Editing a minibinder against a ubiquitin-like domain

A phenylalanine is the only aromatic residue at this site on the target, a ubiquitin-like domain-containing protein from Hericiaceae. It sits on a strand beside an alanine-rich helix, with several lysines nearby. The binder is a helical miniprotein of 75 residues. All structures and changes in binding described here come from computation, and none is an experimental measurement.

Target sequence: MAKAEPSQSAGSQAEDADVKPGLSEKIQVQVEFEGRSVKFALKRTALVRKVFAAAATAFNMDAASLRFAFRGKRLRPEDDDTPDSLDMDDGDTIDAHVQQVGGFL

Starting binder sequence: SSEREERLRRIKERLKRFFDLVIDLIPDEDPEENYEEIMEIMGNFIEQQEVSDEDKRRLRRIARELFEEYLRRRQ

Predicted complex (target, then binder):
């Protein structure tokens, strides 16, 4: 009998309330740029823009030269996006791209 | 070589800037609880650098020293 129902939720095993009571309030967010990535831990209420300078530093880029997006939404440094407001899940990715410099004059 | 030493110096400078930015991401309530997360983030940064394994170990020691200094300054 070769029936396979592989839809077991693997995530519930990690909630055996092992010893780290603070970890559930933070999520891991990675920033990806040209095949490279850097990972951060953020509270769900933290301003996502705080990650921009750190990510740019990790990529050896100026933050002003990058633009960031999540699920197609541009993340602006003047906005107050948070993991909660963006409905981010643990392990989600922010995409970074070289900012197009347009419109001189 | 002096070129290798100059590259390592620039990486150390970037490591220190990166540490300061990462610390700014972390709430001030319980800094010692955040040690493992901060060192994991610092380790990911260090592993991406094109330097020897010996130099990576030196950079990890520097990251730990930066954290210890940060704790002392919060005293």
């Amino acid at each position: 009998m070769a029936k396979a129902e592989p839809s077991q939720s693997a995530g519930s095993q990690a909630e055996d309330a092992d010893v780290k009571p603070g970890l559930s309030e933070k999520i891991q967010v990675q920033v990806e740029f040209e095949g490279r990535s850097v990972k951060f831990a953020l509270k769900r209420t933290a301003l996502v823009r705080k990650v921009f300078a750190a990510a740019a530093t990790a990529f050896n880029m100026d933050a002003a030269s990058l633009r960031f997006a999540f699920r197609g939404k541009r993340l602006r440094p003047e906005d107050d996006d948070t993991p909660d407001s963006l409905d981010m899940d643990d392990g989600d990715t922010i995409d970074a791209h070289v900012q197009q410099v347009g419109g001189f004059l | 070589s002096s070129e290798r030493e100059e590259r390592l110096r620039r990486i150390k400078e970037r490591l220190k800037r990166f540490f300061d930015l990462v610390i700014d991401l972390i709430p001030d309530e319980d800094p010692e609880e955040n040690y493992e997360e901060i060192m994991e983030i610092m380790g990911n940064f260090i592993e991406q650098q094109e330097v020897s394994d010996e130099d990576k170990r030196r950079l990890r020691r520097i990251a730990r020293e930066l954290f210890e200094e940060y704790l002392r300054r919060r005293q």

In the starting model, the binder's first helix lies mainly against the target's helix, while its second helix runs past the strand that carries the target's Phe40. Each design makes one edit to the binder and is compared with the best design so far, initially the starting sequence.

1. Arg14 to Ile. In the binder's first helix, the arginine hydrogen-bonds to the target backbone at Thr57 and Ala58 and rests against the target's Asn60. The edit brings a predicted loss. Isoleucine touches Thr57 and Asn60, and the binder's Leu21 now reaches Thr57, but the hydrogen bonds are gone. A short hydrocarbon probably cannot replace a long, charged side chain at the polar end of the target's helix.

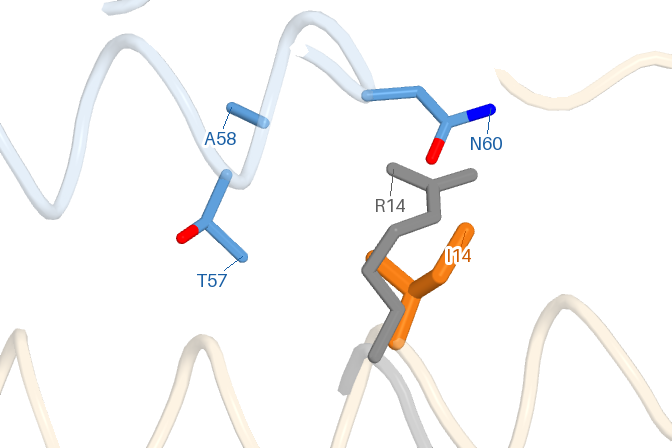
Arg14 to Ile beside Thr57, Ala58 and Asn60, with the old side chain in gray, the new one in orange and the target's residues in blue. In every panel, a dashed line is a polar contact in that particular model; some don't hold up in repeat predictions, and the text doesn't count them.

2. Phe18 to Ile. This first-helix ring contacts the target's Val38, Phe40, Ala54 and Ala58, bridging strand and helix. Predicted affinity is much lower. The variant has no reliable docked model, so its contacts are unknown. Isoleucine is also hydrophobic, but it may lack the reach and flat surface needed to span this patch.

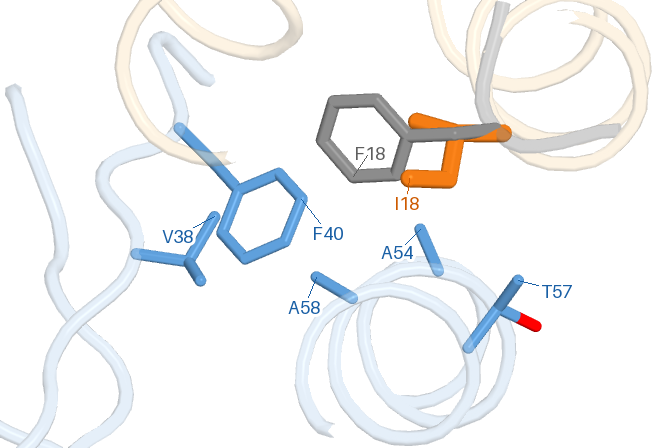
Phe18 to Ile, shown with the target's Val38, Phe40, Ala54, Thr57 and Ala58.

3. Phe45 to Ser. From the binder's second helix, the phenylalanine leans on the target's Ala58. The result is a large predicted loss, and the binder can no longer be placed with confidence. A small polar side chain would leave the alanine's methyl group less covered, and it might also loosen the binder's own packing.

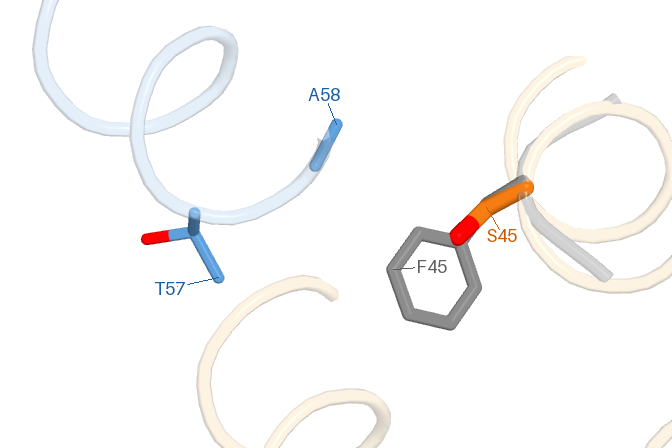
Phe45 to Ser, laid onto the earlier design's pose, near the target's Thr57 and Ala58.

4. Leu25 to Ala. The leucine, at the end of the first helix, nestles against the target's Phe40, Lys50 and Val51. The modelled interaction gets much weaker, and no trustworthy arrangement of the complex emerges. Cutting the side chain back to a methyl group probably leaves a gap where nonpolar surfaces met.

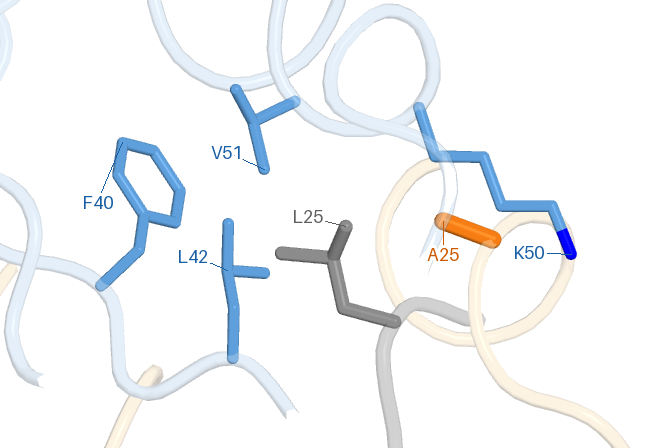
Leu25 to Ala among the target's Phe40, Leu42, Lys50 and Val51.

5. Phe45 to Trp. The original ring contacts the target's Ala58. Predicted affinity drops sharply. Tryptophan still touches Ala58, while the binder's Arg14 trades its hydrogen bond to the Ala58 backbone for one to the target's Asn60. These small shifts hardly explain so large a loss, though the larger ring may fit poorly in space that suits phenylalanine.

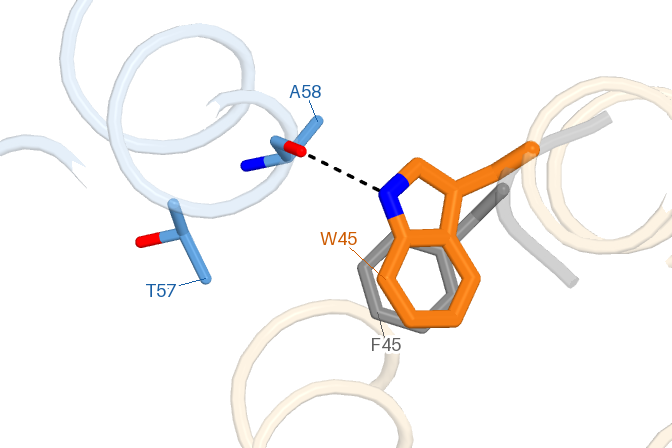
Phe45 to Trp next to the target's Thr57 and Ala58.

6. Arg14 to Gln. The arginine bonds to the target backbone at Thr57 and Ala58 and touches Asn60. A large predicted loss follows. Glutamine keeps the backbone hydrogen bonds but loses Asn60. Elsewhere in the binder, Leu21 gains contact with the target's Thr57, and Pro27 leaves the target's Lys43. Since glutamine fares worse than isoleucine, hydrogen bonds alone cannot account for arginine's advantage. Its length or charge, which both replacements lack, may matter.

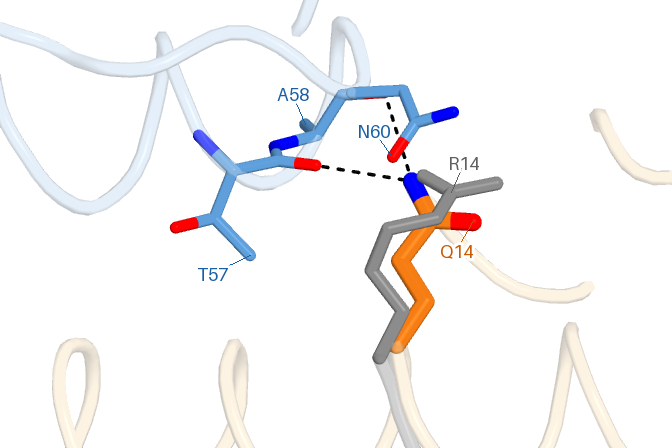
Arg14 to Gln, with the target's Thr57, Ala58 and Asn60.

7. Leu25 to Arg. The leucine sits against the target's Phe40, Val51 and Lys50. With this edit, predicted affinity is far lower and the binder's placement is uncertain. Arginine would bring a positive charge into a largely nonpolar spot beside a lysine. Taken with the alanine variant, this suggests that the position needs both bulk and hydrophobic character.

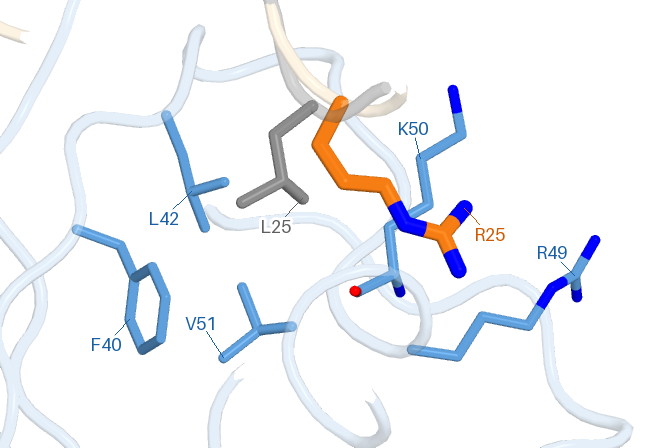
Leu25 to Arg, laid onto the earlier design's pose, with the target's Phe40, Leu42, Arg49, Lys50 and Val51.

8. Phe18 to Val. The ring spans the target's Val38, Phe40, Ala54 and Ala58. The modelled interaction weakens greatly, leaving no dependable complex to inspect. Valine, like isoleucine, is smaller than phenylalanine and branches close to the backbone, a shape less suited to helices. Both results suggest that being hydrophobic is not enough here.

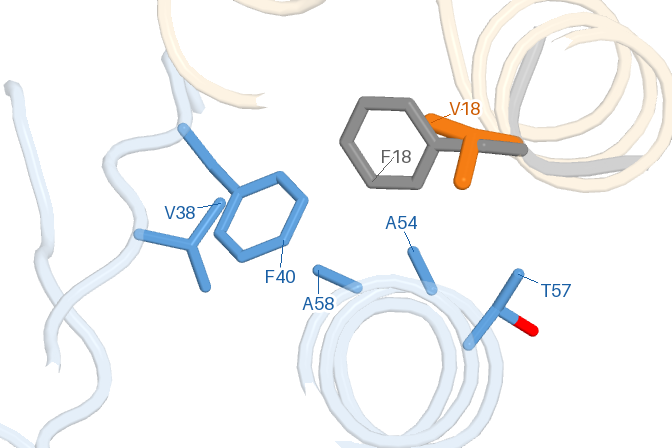
Phe18 to Val, laid onto the earlier design's pose, amid the target's Val38, Phe40, Ala54, Thr57 and Ala58.

9. Phe45 to Asp. The phenylalanine covers the target's Ala58. The predicted loss is large, and the model settles on no convincing binding position. A carboxylate is costly to shield from water and gains little from an alanine. With serine and tryptophan also far behind, this position seems to need a nonpolar side chain of about phenylalanine's size.

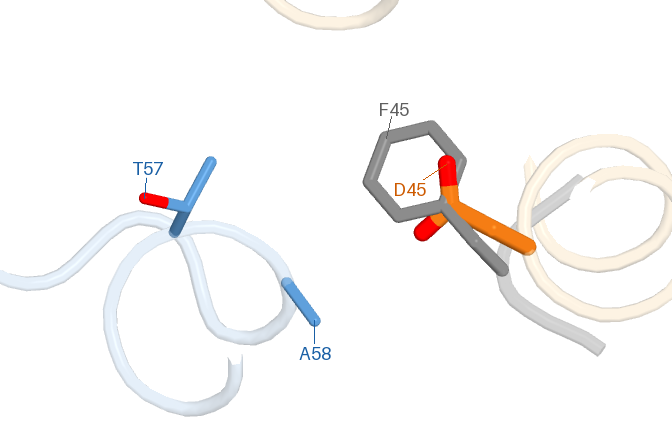
Phe45 to Asp beside the target's Thr57 and Ala58.

10. Ile41 to Leu. This second-helix isoleucine presses against the target's Phe40. Although the two side chains are isomers, predicted affinity is much lower. Leucine only grazes the target's Val38 and Lys39, and the binder's Phe18 also loses Phe40. The binder's Gln48 gives up its hydrogen bond to the target's Ser37 backbone, and the binder's Arg14 switches a bond from the Ala58 backbone to Asn60. Moving the branch point appears to disturb the fit well beyond this position.

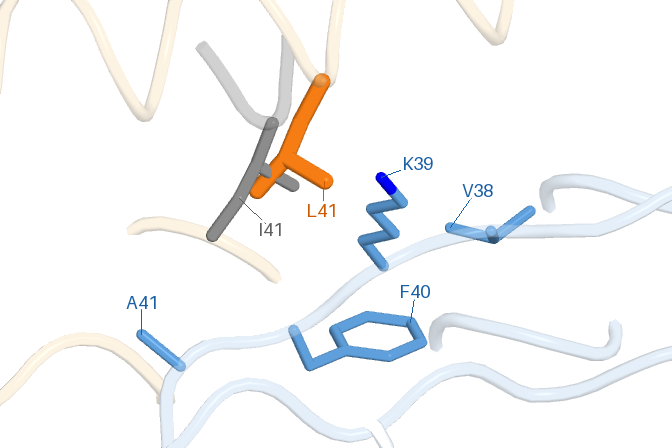
Ile41 to Leu along the target's Val38, Lys39, Phe40 and Ala41.

11. Ile41 to Phe. The isoleucine's partner is the target's Phe40. The modelled interaction gets weaker, though less severely than with leucine. The new ring touches the target's Lys39, Phe40 and Ala41, while the binder's Phe18 loses the target's Val38. Keeping Phe40 covered may limit the damage, but isoleucine's compact shape seems to fit better than either replacement. The starting sequence remains the best design so far.

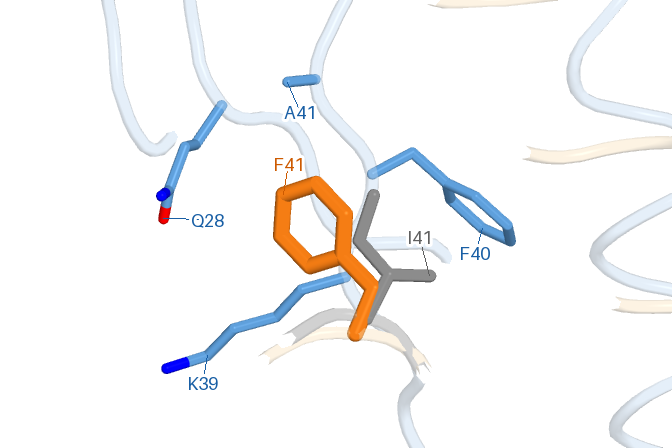
Ile41 to Phe, shown with the target's Gln28, Lys39, Phe40 and Ala41.

12. Ile26 to Tyr. In the loop between the binder's helices, the isoleucine makes only glancing contact with the target's Ala41. The edit gives a predicted gain. Tyrosine lies against the target's Lys26 and hydrogen-bonds to the Ala41 backbone, although the binder's Pro27 loses contact with the target's Lys43. A ring tipped with a hydroxyl probably suits this spot because it can both cover a lysine's hydrocarbon chain and reach a backbone polar group. Tyr26 is carried forward in the best design so far.

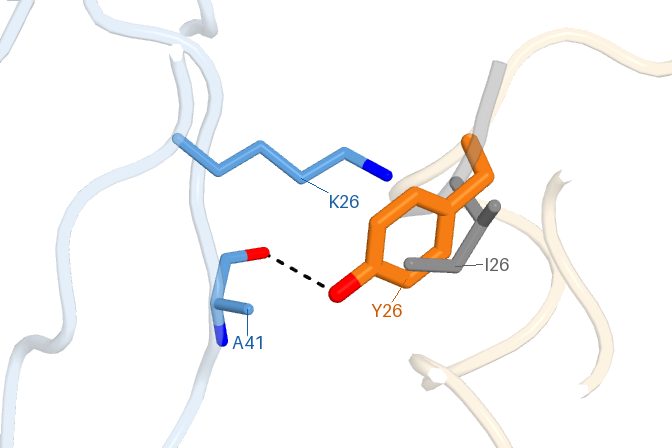
Ile26 to Tyr beside the target's Lys26 and Ala41.

13. Leu21 to Phe. This first-helix leucine rests on the target's Ala53 and Ala54. Predicted affinity is lower than for the Tyr26 design, and the edit is dropped. Phenylalanine keeps those contacts and adds the target's Thr57, so the contacts do not explain the loss. A rigid ring may simply sit less comfortably than leucine on this shallow helical surface.

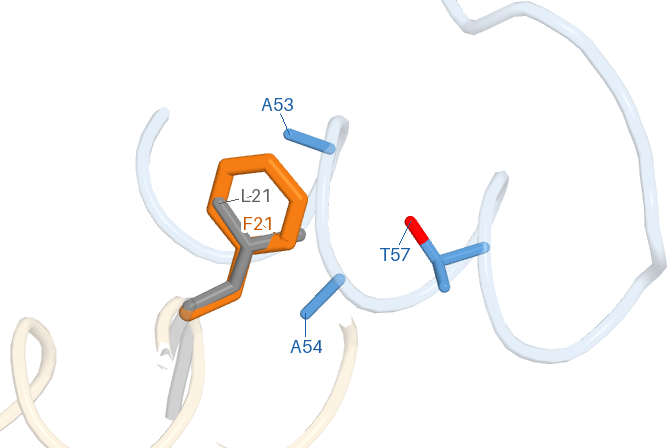
Leu21 to Phe over the target's Ala53, Ala54 and Thr57.

14. Asn44 to Gln. From the second helix, the asparagine just brushes the target's Ser37, Val38 and Lys39. The modelled interaction gets stronger. Glutamine makes close contact with Val38 and Lys39 and hydrogen-bonds to the Lys39 backbone. The binder's Glu29 also settles against the target's Lys43, while the binder's Phe18 loses Val38. The extra methylene probably brings the amide within reach of the strand's backbone. Gln44 joins Tyr26 in the best design so far.

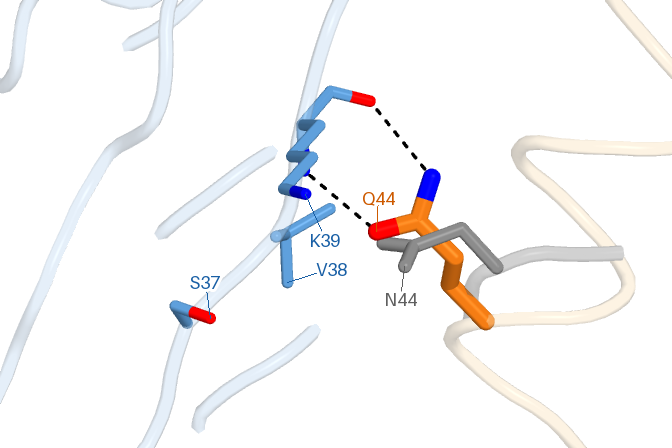
Asn44 to Gln along the target's Ser37, Val38 and Lys39.

15. Glu37 to Asp. This second-helix glutamate forms a salt bridge with the target's Lys26 and touches both that lysine and the target's Ala41. Predicted affinity is essentially unchanged. Aspartate keeps the salt bridge and the Ala41 contact, and the binder's Asp24 gains contact and a salt bridge with the target's Lys50, to no net benefit. Either acid appears able to serve the flexible Lys26 side chain. The best design so far keeps Glu37.

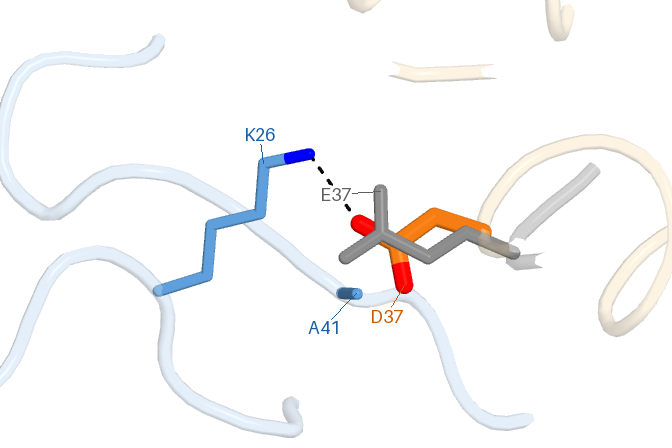
Glu37 to Asp near the target's Lys26 and Ala41.

16. Arg14 to Ile, now with Tyr26 and Gln44 present. The arginine still hydrogen-bonds to the target backbone at Thr57 and Ala58 and contacts Asn60. The outcome is again a predicted loss, so arginine stays. Isoleucine only skims Thr57 and Asn60, and the binder's Leu21 once more picks up Thr57. The gains elsewhere apparently do not remove the preference for a long, charged side chain here.

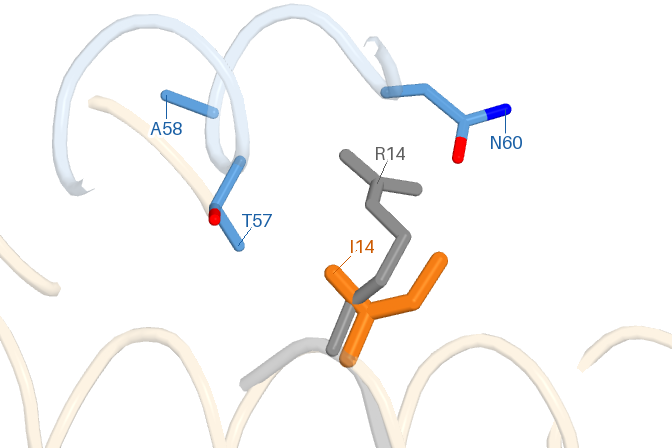
Arg14 to Ile in the later design, with the target's Thr57, Ala58 and Asn60.

The best design overall is design 14, which combines Ile26 to Tyr with Asn44 to Gln. Its predicted affinity is much higher than that of the starting binder, and its interface is modelled with confidence.

Final binder sequence: SSEREERLRRIKERLKRFFDLVIDLYPDEDPEENYEEIMEIMGQFIEQQEVSDEDKRRLRRIARELFEEYLRRRQ

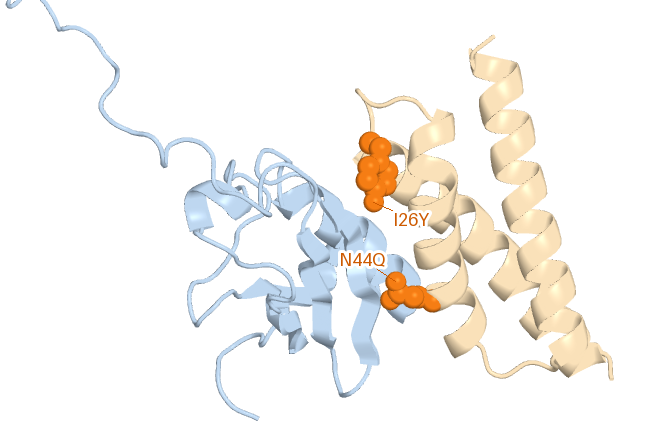
The whole final complex, with the target in pale blue, the binder in pale orange and the changed side chains, Tyr26 and Gln44, as orange spheres.

Against this target, the predictions favor a closely fitted hydrophobic center. The binder's Phe18, Leu25 and Ile41 gather around the target's Phe40, while the binder's Leu21 and Phe45 cover alanines on the target's helix. Shape seems to matter as much as chemistry, with phenylalanine preferred at binder positions 18 and 45, leucine at 21 and 25, and isoleucine at 41.

Around that center, the predictions favor side chains long enough to hydrogen-bond to the target's backbone. The binder's Arg14 reaches Thr57 and Ala58, its Tyr26 reaches Ala41, and its Gln44 reaches Lys39. Both predicted gains arise where a residue that hardly met the target is replaced by one that adds close contact and such a bond. An acid at binder position 37 pairs with the target's Lys26, and glutamate and aspartate do about equally well.

The edits to avoid, by these predictions, are those that shrink the central side chains or give them a charge, enlarge the residues at binder positions 21, 41 or 45, swap Ile41 for leucine, or replace Arg14 with a shorter, neutral residue.